Mutations in a nanobody designed against an ArsR-type domain

One arginine, on a strand of the target, touched all three binding loops (CDRs) of the starting nanobody. The target was a bacterial helix-turn-helix (HTH) ArsR-type domain-containing protein. Every structure and binding outcome described here came from computation, not from experiment.

Target sequence: MRSTVQAPTHSTDQRVVVFKALADPYRLEILEILAREVRCNCHLQDLLDLAPNHLSYHLKVLREAGLIAGVRRGRWIDYSIAPDAAELLSGSLPSLDVIALPDTDQPTQCEPEE

Starting nanobody sequence: QVQLQESGGGLVQAGGSLRLSCAASGRLDSNALMGWFRQAPGKEREFVAAVEWSGGNTYNADSVKGRFTISRDNAKNTVSLQMNSLKPEDTAVYYCAADWGDGDAEAFYGYWGQGTQVTVSS

With each chain numbered sequentially, that arginine was Arg72. The site also included the target's neighbouring Gly74–Arg75 loop, strand residues Ile77 and Tyr79, and helical residues such as Asn41, Ser56, Lys60 and Arg63. Each round tested one nanobody mutation against the current lead, initially the starting design.

Round 1 tested Asp104Tyr in CDR3, where the aspartate only grazed the target's Arg75. Predicted binding was improved, and the variant became the current lead. The tyrosine packed against Arg75, suggesting that nonpolar surface along the arginine was worth more than a negative charge that scarcely engaged it.

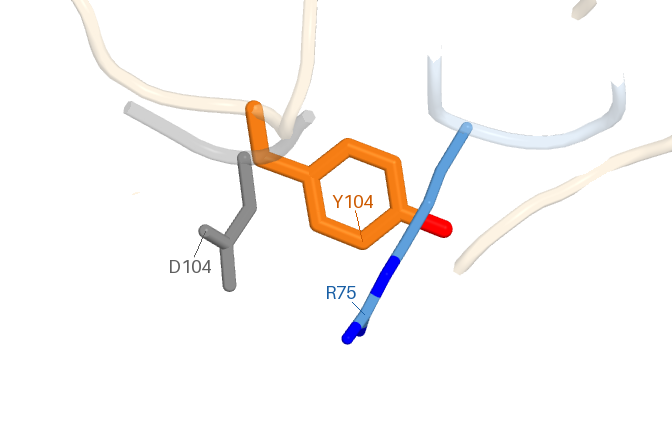
Asp104Tyr beside the target's Arg75, with the old side chain in gray, the new one in orange and target residues in blue. Only one of the repeated predictions is pictured each time, with dashes for its possible hydrogen bonds; the text counts only contacts that most of the models share.

Round 2 introduced Asp102Phe in CDR3. The aspartate hydrogen-bonded to the target's Asn41, Tyr79 and Ile77 backbone, and lay against Asn41, Trp76 and Ile77. Computed binding went down sharply, and Asp102 was kept. The variant could not be placed reliably on the target, probably because a phenyl ring cannot replace those hydrogen bonds and needs more room.

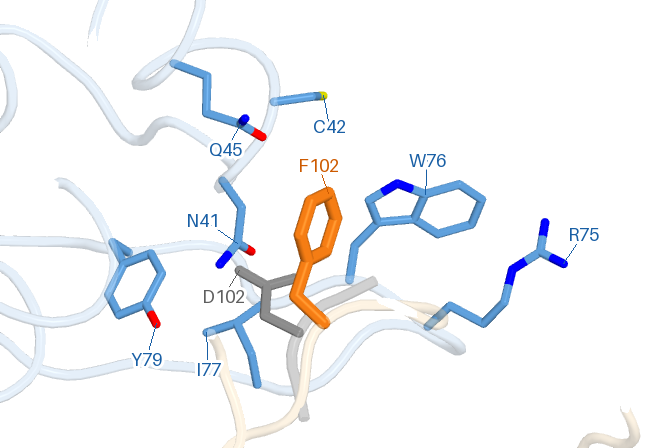
Asp102Phe among the target's Asn41, Trp76, Ile77 and Tyr79.

In round 3, Tyr104Leu replaced the CDR3 ring resting on the target's Arg75. The modelled interface improved, and Leu104 was carried forward in the current lead. Leucine also packed against Arg75, so the contacts did not explain its advantage. Plausibly, the position needed only a nonpolar surface beside the arginine, which leucine supplied more compactly.

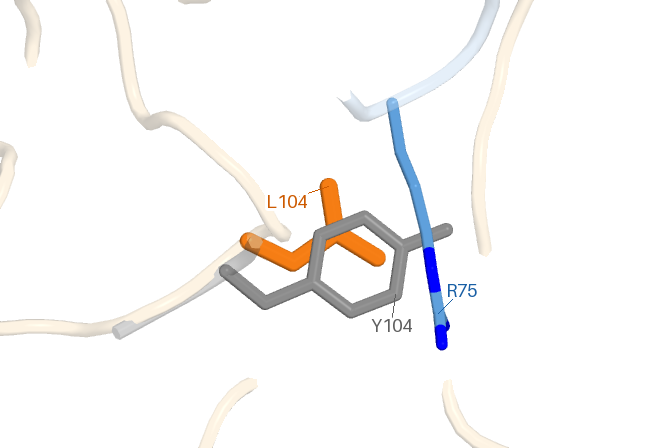
Tyr104Leu next to the target's Arg75.

Round 4 moved to CDR1 with Asn31Arg. The asparagine hydrogen-bonded to the target backbone at Gly70 and Arg72, made a further bond to Arg72 through its own backbone, and touched Ile77. The predicted effect was strongly negative, and the mutation was dropped. No dependable binding arrangement emerged. Arginine was probably too long to reproduce the short amide's bonds along the strand, and it brought positive charge near the target's Arg72.

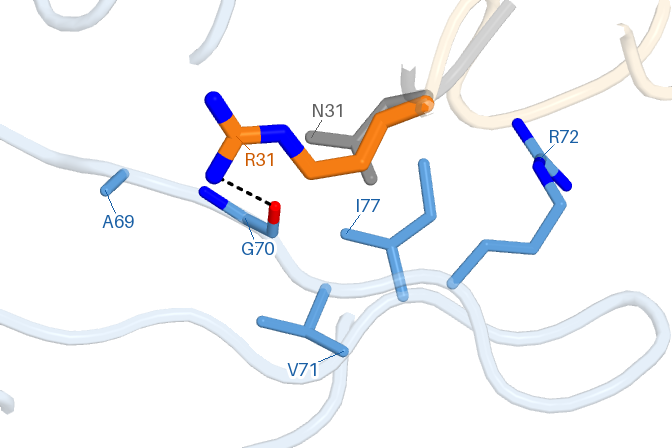
Asn31Arg beside the target's Gly70, Val71, Arg72 and Ile77.

Tyr111Arg, in round 5, altered a CDR3 residue that hydrogen-bonded to the target's Lys60. Predicted binding was greatly reduced, so the tyrosine stayed. The model left the variant's position uncertain. A tyrosine hydroxyl can accept a hydrogen bond from lysine, whereas arginine cannot and would be expected to repel it.

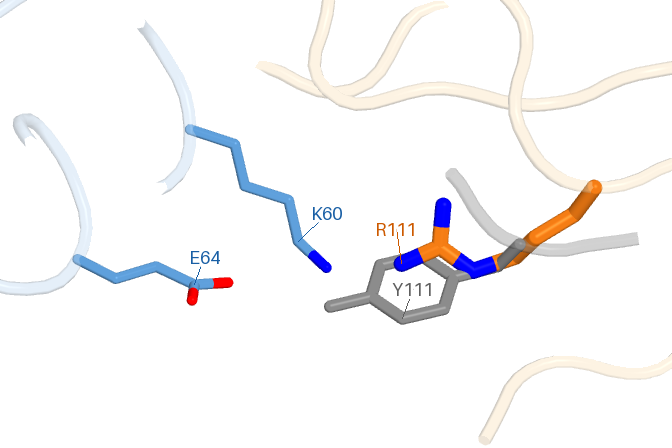
Tyr111Arg near the target's Lys60 and Glu64.

Round 6 tried Asn31Asp at the CDR1 residue bonded to the target's Gly70 and Arg72 backbone. The modelled interface deteriorated markedly, and Asn31 was retained. No convincing complex was obtained. Aspartate has nearly the shape of asparagine, but its side chain cannot donate a hydrogen bond to a backbone carbonyl. That ability may have mattered more than any attraction to the target's Arg72.

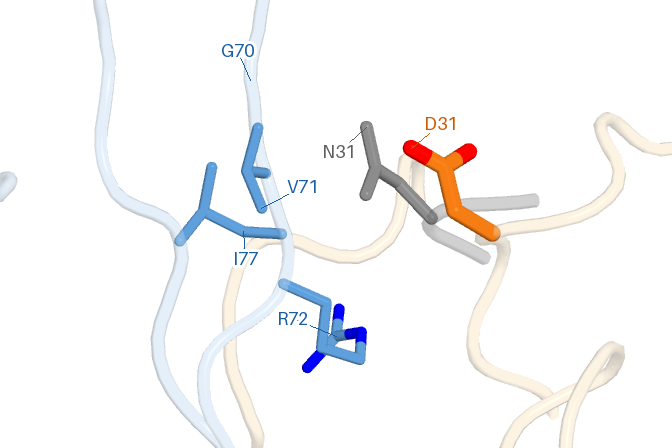
Asn31Asp, overlaid on the earlier design's pose, with the target's Gly70, Val71, Arg72 and Ile77.

In round 7, Trp100Thr changed the CDR3 residue that lay against the target's Arg63, Gly70, Ile77 and Tyr79 and bonded to Arg72 through its backbone. The mutation was expected to reduce affinity substantially and was discarded. The variant had no well-defined placement. Threonine could in principle keep the backbone bond, but was probably too small to cover the surface between the target's helix and strands.

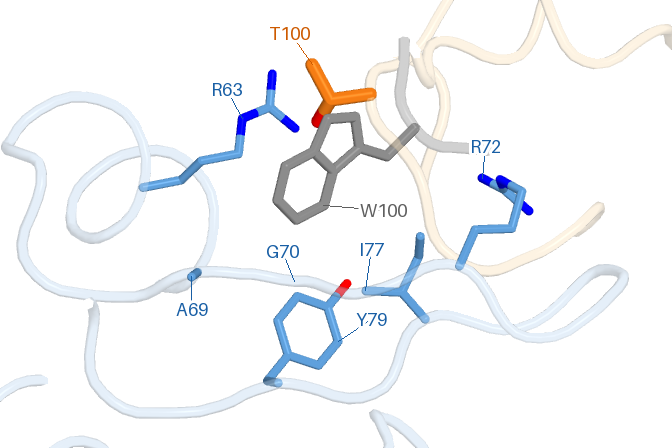
Trp100Thr, superposed on the earlier design's pose, with the target's Arg63, Gly70, Ile77 and Tyr79.

Round 8 examined Tyr59Glu in CDR2. The tyrosine hydrogen-bonded to the backbone of the target's Gly74 and packed on Gly74 and Arg75. Computed binding went down steeply, leaving the current lead in place. Glutamate made only marginal contact with Arg75. Elsewhere, the nanobody's Trp100 gained contact with the target's Ala69, and its Gly101 backbone bonded to Arg72, while its Asp102 stopped packing on Tyr79. The added contacts apparently could not offset the loss of the tyrosine's hold on the loop.

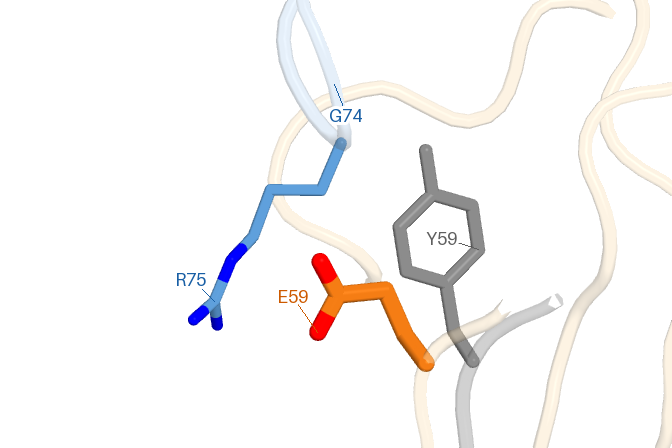
Tyr59Glu beside the target's Gly74 and Arg75.

Asp102Ile followed in round 9. In the current lead, this CDR3 aspartate both hydrogen-bonded to and packed against the target's Asn41, Ile77 and Tyr79. The predicted effect was again strongly negative, and the aspartate remained. No trustworthy contacts could be assigned. Isoleucine is smaller than phenylalanine, which pointed to the missing polar group, more than bulk alone, as the likely problem.

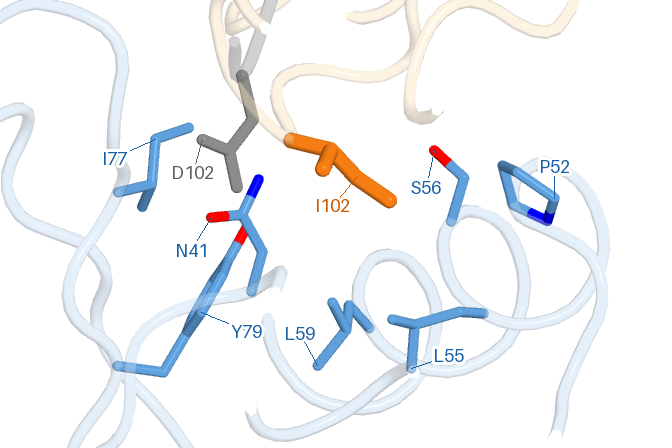
Asp102Ile with the target's Asn41, Ile77, Tyr79 and nearby helical residues.

Round 10 made Asp99Ser in CDR3, where the aspartate formed salt bridges with the target's Lys60 and Arg63. Predicted binding was much reduced, and the mutation was not adopted. The complex could not be modelled with confidence. Serine is short and neutral, so it presumably left this basic helix face without its charge partner.

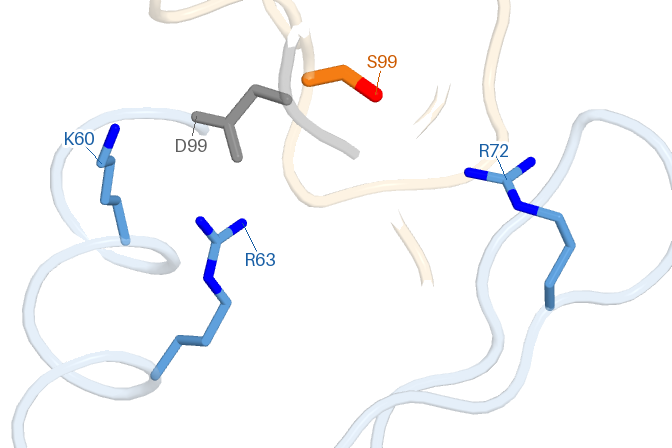
Asp99Ser, placed on the earlier design's pose, with the target's Lys60, Arg63 and Arg72.

In round 11, Phe108Tyr added a hydroxyl to the CDR3 ring that sat against the target's Asn41 and Ser56. The modelled interface deteriorated severely, so Phe108 stayed. The variant's orientation on the target was unresolved. The ring may have fitted too closely to admit an extra polar group, although no contacts were available to confirm this.

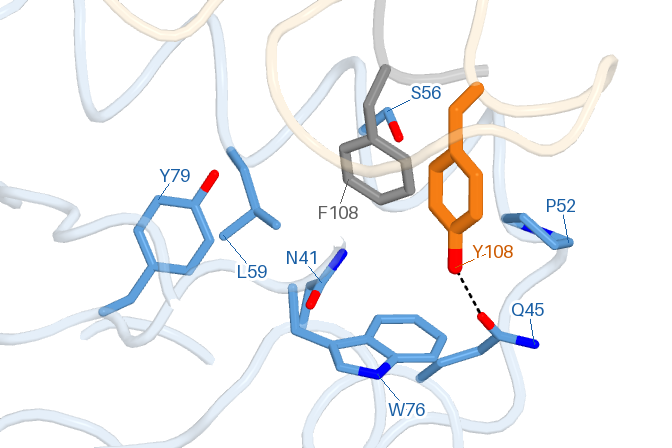
Phe108Tyr among the target's Asn41, Pro52, Ser56, Leu59 and Tyr79.

Round 12 tested Asp102Asn at the CDR3 residue bonded to the target's Asn41, Tyr79 and Ile77 backbone. Computed binding went down by a wide margin, and the current lead stood. No reliable complex was found. Asparagine preserves size and polarity but loses the charge and swaps an accepting oxygen for a donating nitrogen. Together with the phenylalanine and isoleucine results, this suggested a need for the carboxylate itself.

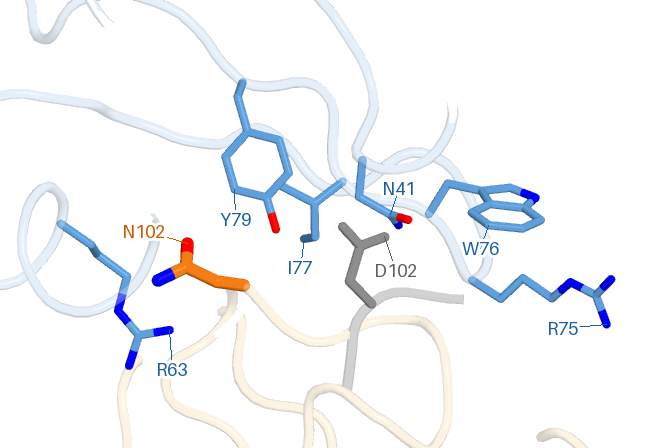
Asp102Asn, overlaid on the earlier design's pose, with the target's Asn41, Ile77 and Tyr79.

Trp100Glu, in round 13, put an acidic residue in place of the CDR3 ring covering the target's Arg63, Gly70, Ile77 and Tyr79. A large reduction in affinity was expected, and the tryptophan was kept. The variant settled into no clear binding mode. Despite the nearby arginines, glutamate probably shared threonine's shortcoming, the lack of a broad, largely nonpolar face.

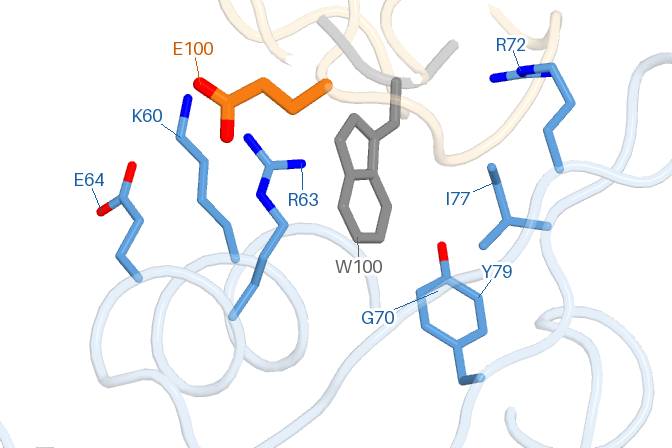
Trp100Glu, superposed on the earlier design's pose, with the target's Arg63, Gly70, Arg72, Ile77 and Tyr79.

Round 14 used Asn31Gly to remove the CDR1 side chain that bonded to the target's Gly70 and Arg72 backbone and touched Ile77. Predicted binding was heavily reduced, and the mutation was set aside. The nanobody's placement became uncertain. Because glycine adds neither bulk nor charge, the simplest reading of all the substitutions here was that the asparagine amide itself helped anchor the loop.

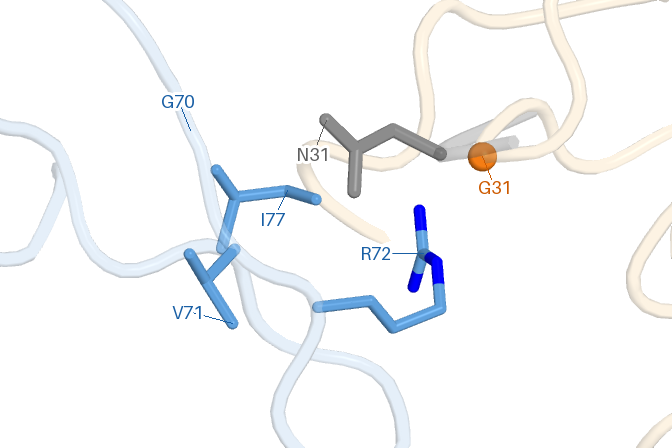
Asn31Gly, placed on the earlier design's pose, with the target's Gly70, Val71, Arg72 and Ile77.

In round 15, Phe108Gln replaced the CDR3 ring lying on the target's Asn41 and Ser56. The predicted effect was negative and large, so the current lead was unchanged. Glutamine hydrogen-bonded to both residues and still packed on Ser56, but no longer on Asn41. Those bonds, which must compete with water, seemed a poor exchange for the fit of the phenyl ring.

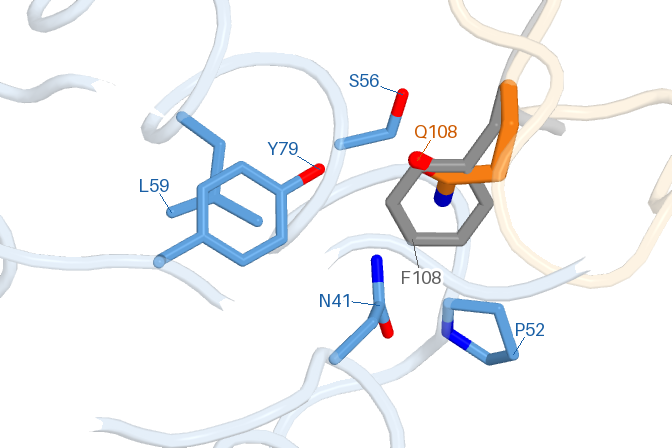
Phe108Gln with the target's Asn41, Pro52, Ser56, Leu59 and Tyr79.

Round 16 introduced Tyr59Arg at the CDR2 residue that bonded to the target's Gly74 backbone and rested on Gly74 and Arg75. The modelled interface deteriorated considerably, and Tyr59 was retained. No credible arrangement was predicted. Repulsion from the target's Arg75 may have contributed, but glutamate had also fared poorly, so loss of the tyrosine's shape and hydroxyl was the likelier common cause.

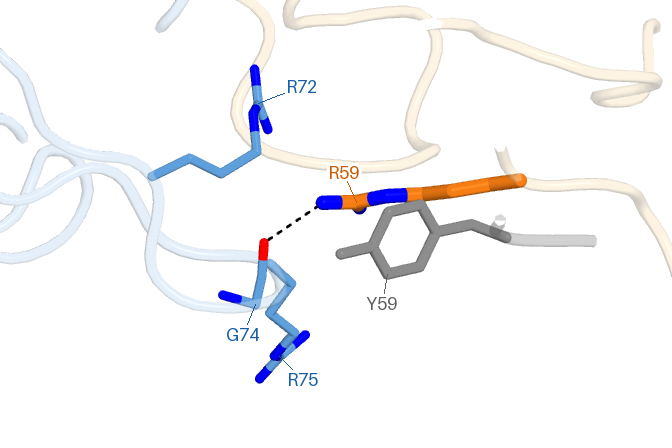
Tyr59Arg near the target's Arg72, Gly74 and Arg75.

Tyr59Phe, in round 17, kept the CDR2 ring that lay on the target's Gly74 and Arg75 but removed its hydroxyl. Computed binding went down sharply, and the mutation was not carried forward. The variant lacked a dependable position on the target. Since only the hydroxyl differed, its hydrogen bond to the Gly74 backbone appeared to be an important part of the tyrosine's contribution.

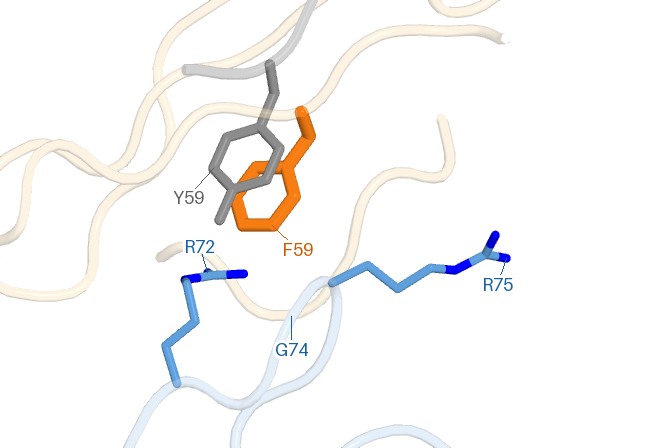
Tyr59Phe beside the target's Arg72, Gly74 and Arg75.

Round 18 tested Phe108Leu at the CDR3 position packed against the target's Asn41 and Ser56. This mutation was expected to reduce affinity greatly, and phenylalanine was kept. The model gave no firm placement for the variant. Leucine is nonpolar but smaller and branched. Taken with tyrosine and glutamine, it suggested that the site preferred a flat ring without a polar tip.

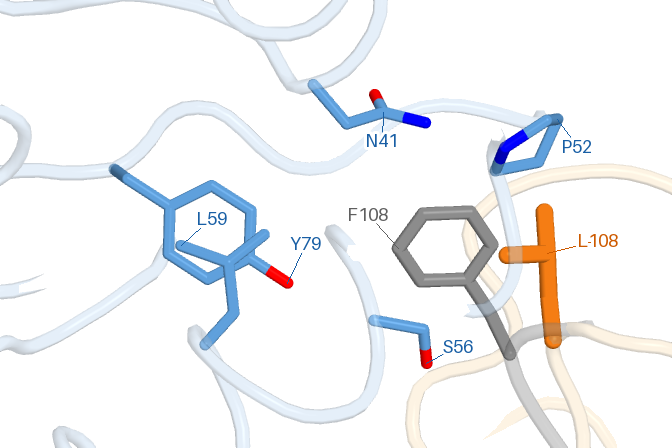
Phe108Leu among the target's Asn41, Pro52, Ser56, Leu59 and Tyr79.

The best design overall came from round 3 and differed from the start only by Asp104Leu, reached by way of tyrosine. Its predicted binding was greatly improved over the starting design, although confidence in its modelled interface was moderate.

Final nanobody sequence: QVQLQESGGGLVQAGGSLRLSCAASGRLDSNALMGWFRQAPGKEREFVAAVEWSGGNTYNADSVKGRFTISRDNAKNTVSLQMNSLKPEDTAVYYCAADWGDGLAEAFYGYWGQGTQVTVSS

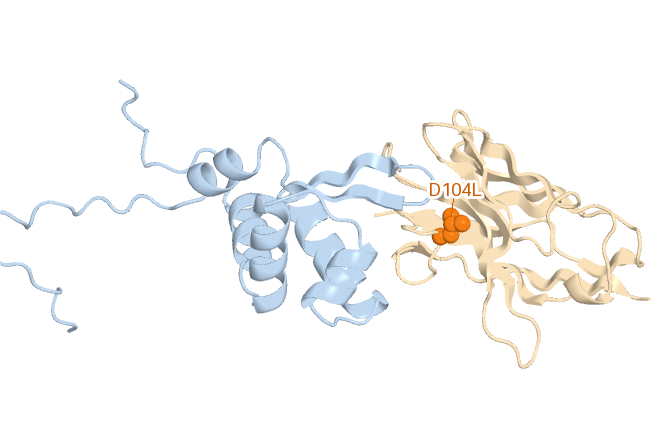
The final complex, with the target in pale blue, the nanobody in pale orange and the changed side chain, Leu104, as orange spheres.

Against this target, the predictions favored a nonpolar side chain at nanobody position 104, preferably leucine, lying along the target's Arg75. Among the residues tried, they favored an amide at nanobody position 31 for the Gly70 and Arg72 backbone, and a tyrosine with its hydroxyl at position 59 for the Gly74 loop. In CDR3, they favored a carboxylate at 99 for the target's Lys60 and Arg63, another at 102 for its Asn41, Tyr79 and Ile77 backbone, and tyrosine at 111 for its Lys60. The preferred packing came from the nanobody's broad Trp100 across the target's Arg63, Gly70, Ile77 and Tyr79, and from its Phe108 against Asn41 and Ser56.

The predictions disfavored placing arginine near the target's basic residues, adding acidic groups merely because those residues were close, and replacing the packed rings at nanobody positions 59, 100 and 108. Even the near matches Asn31Asp, Tyr59Phe, Asp102Asn and Phe108Tyr carried large predicted costs, so the modelled site appeared to require the right donors, acceptors and ring shapes at these positions.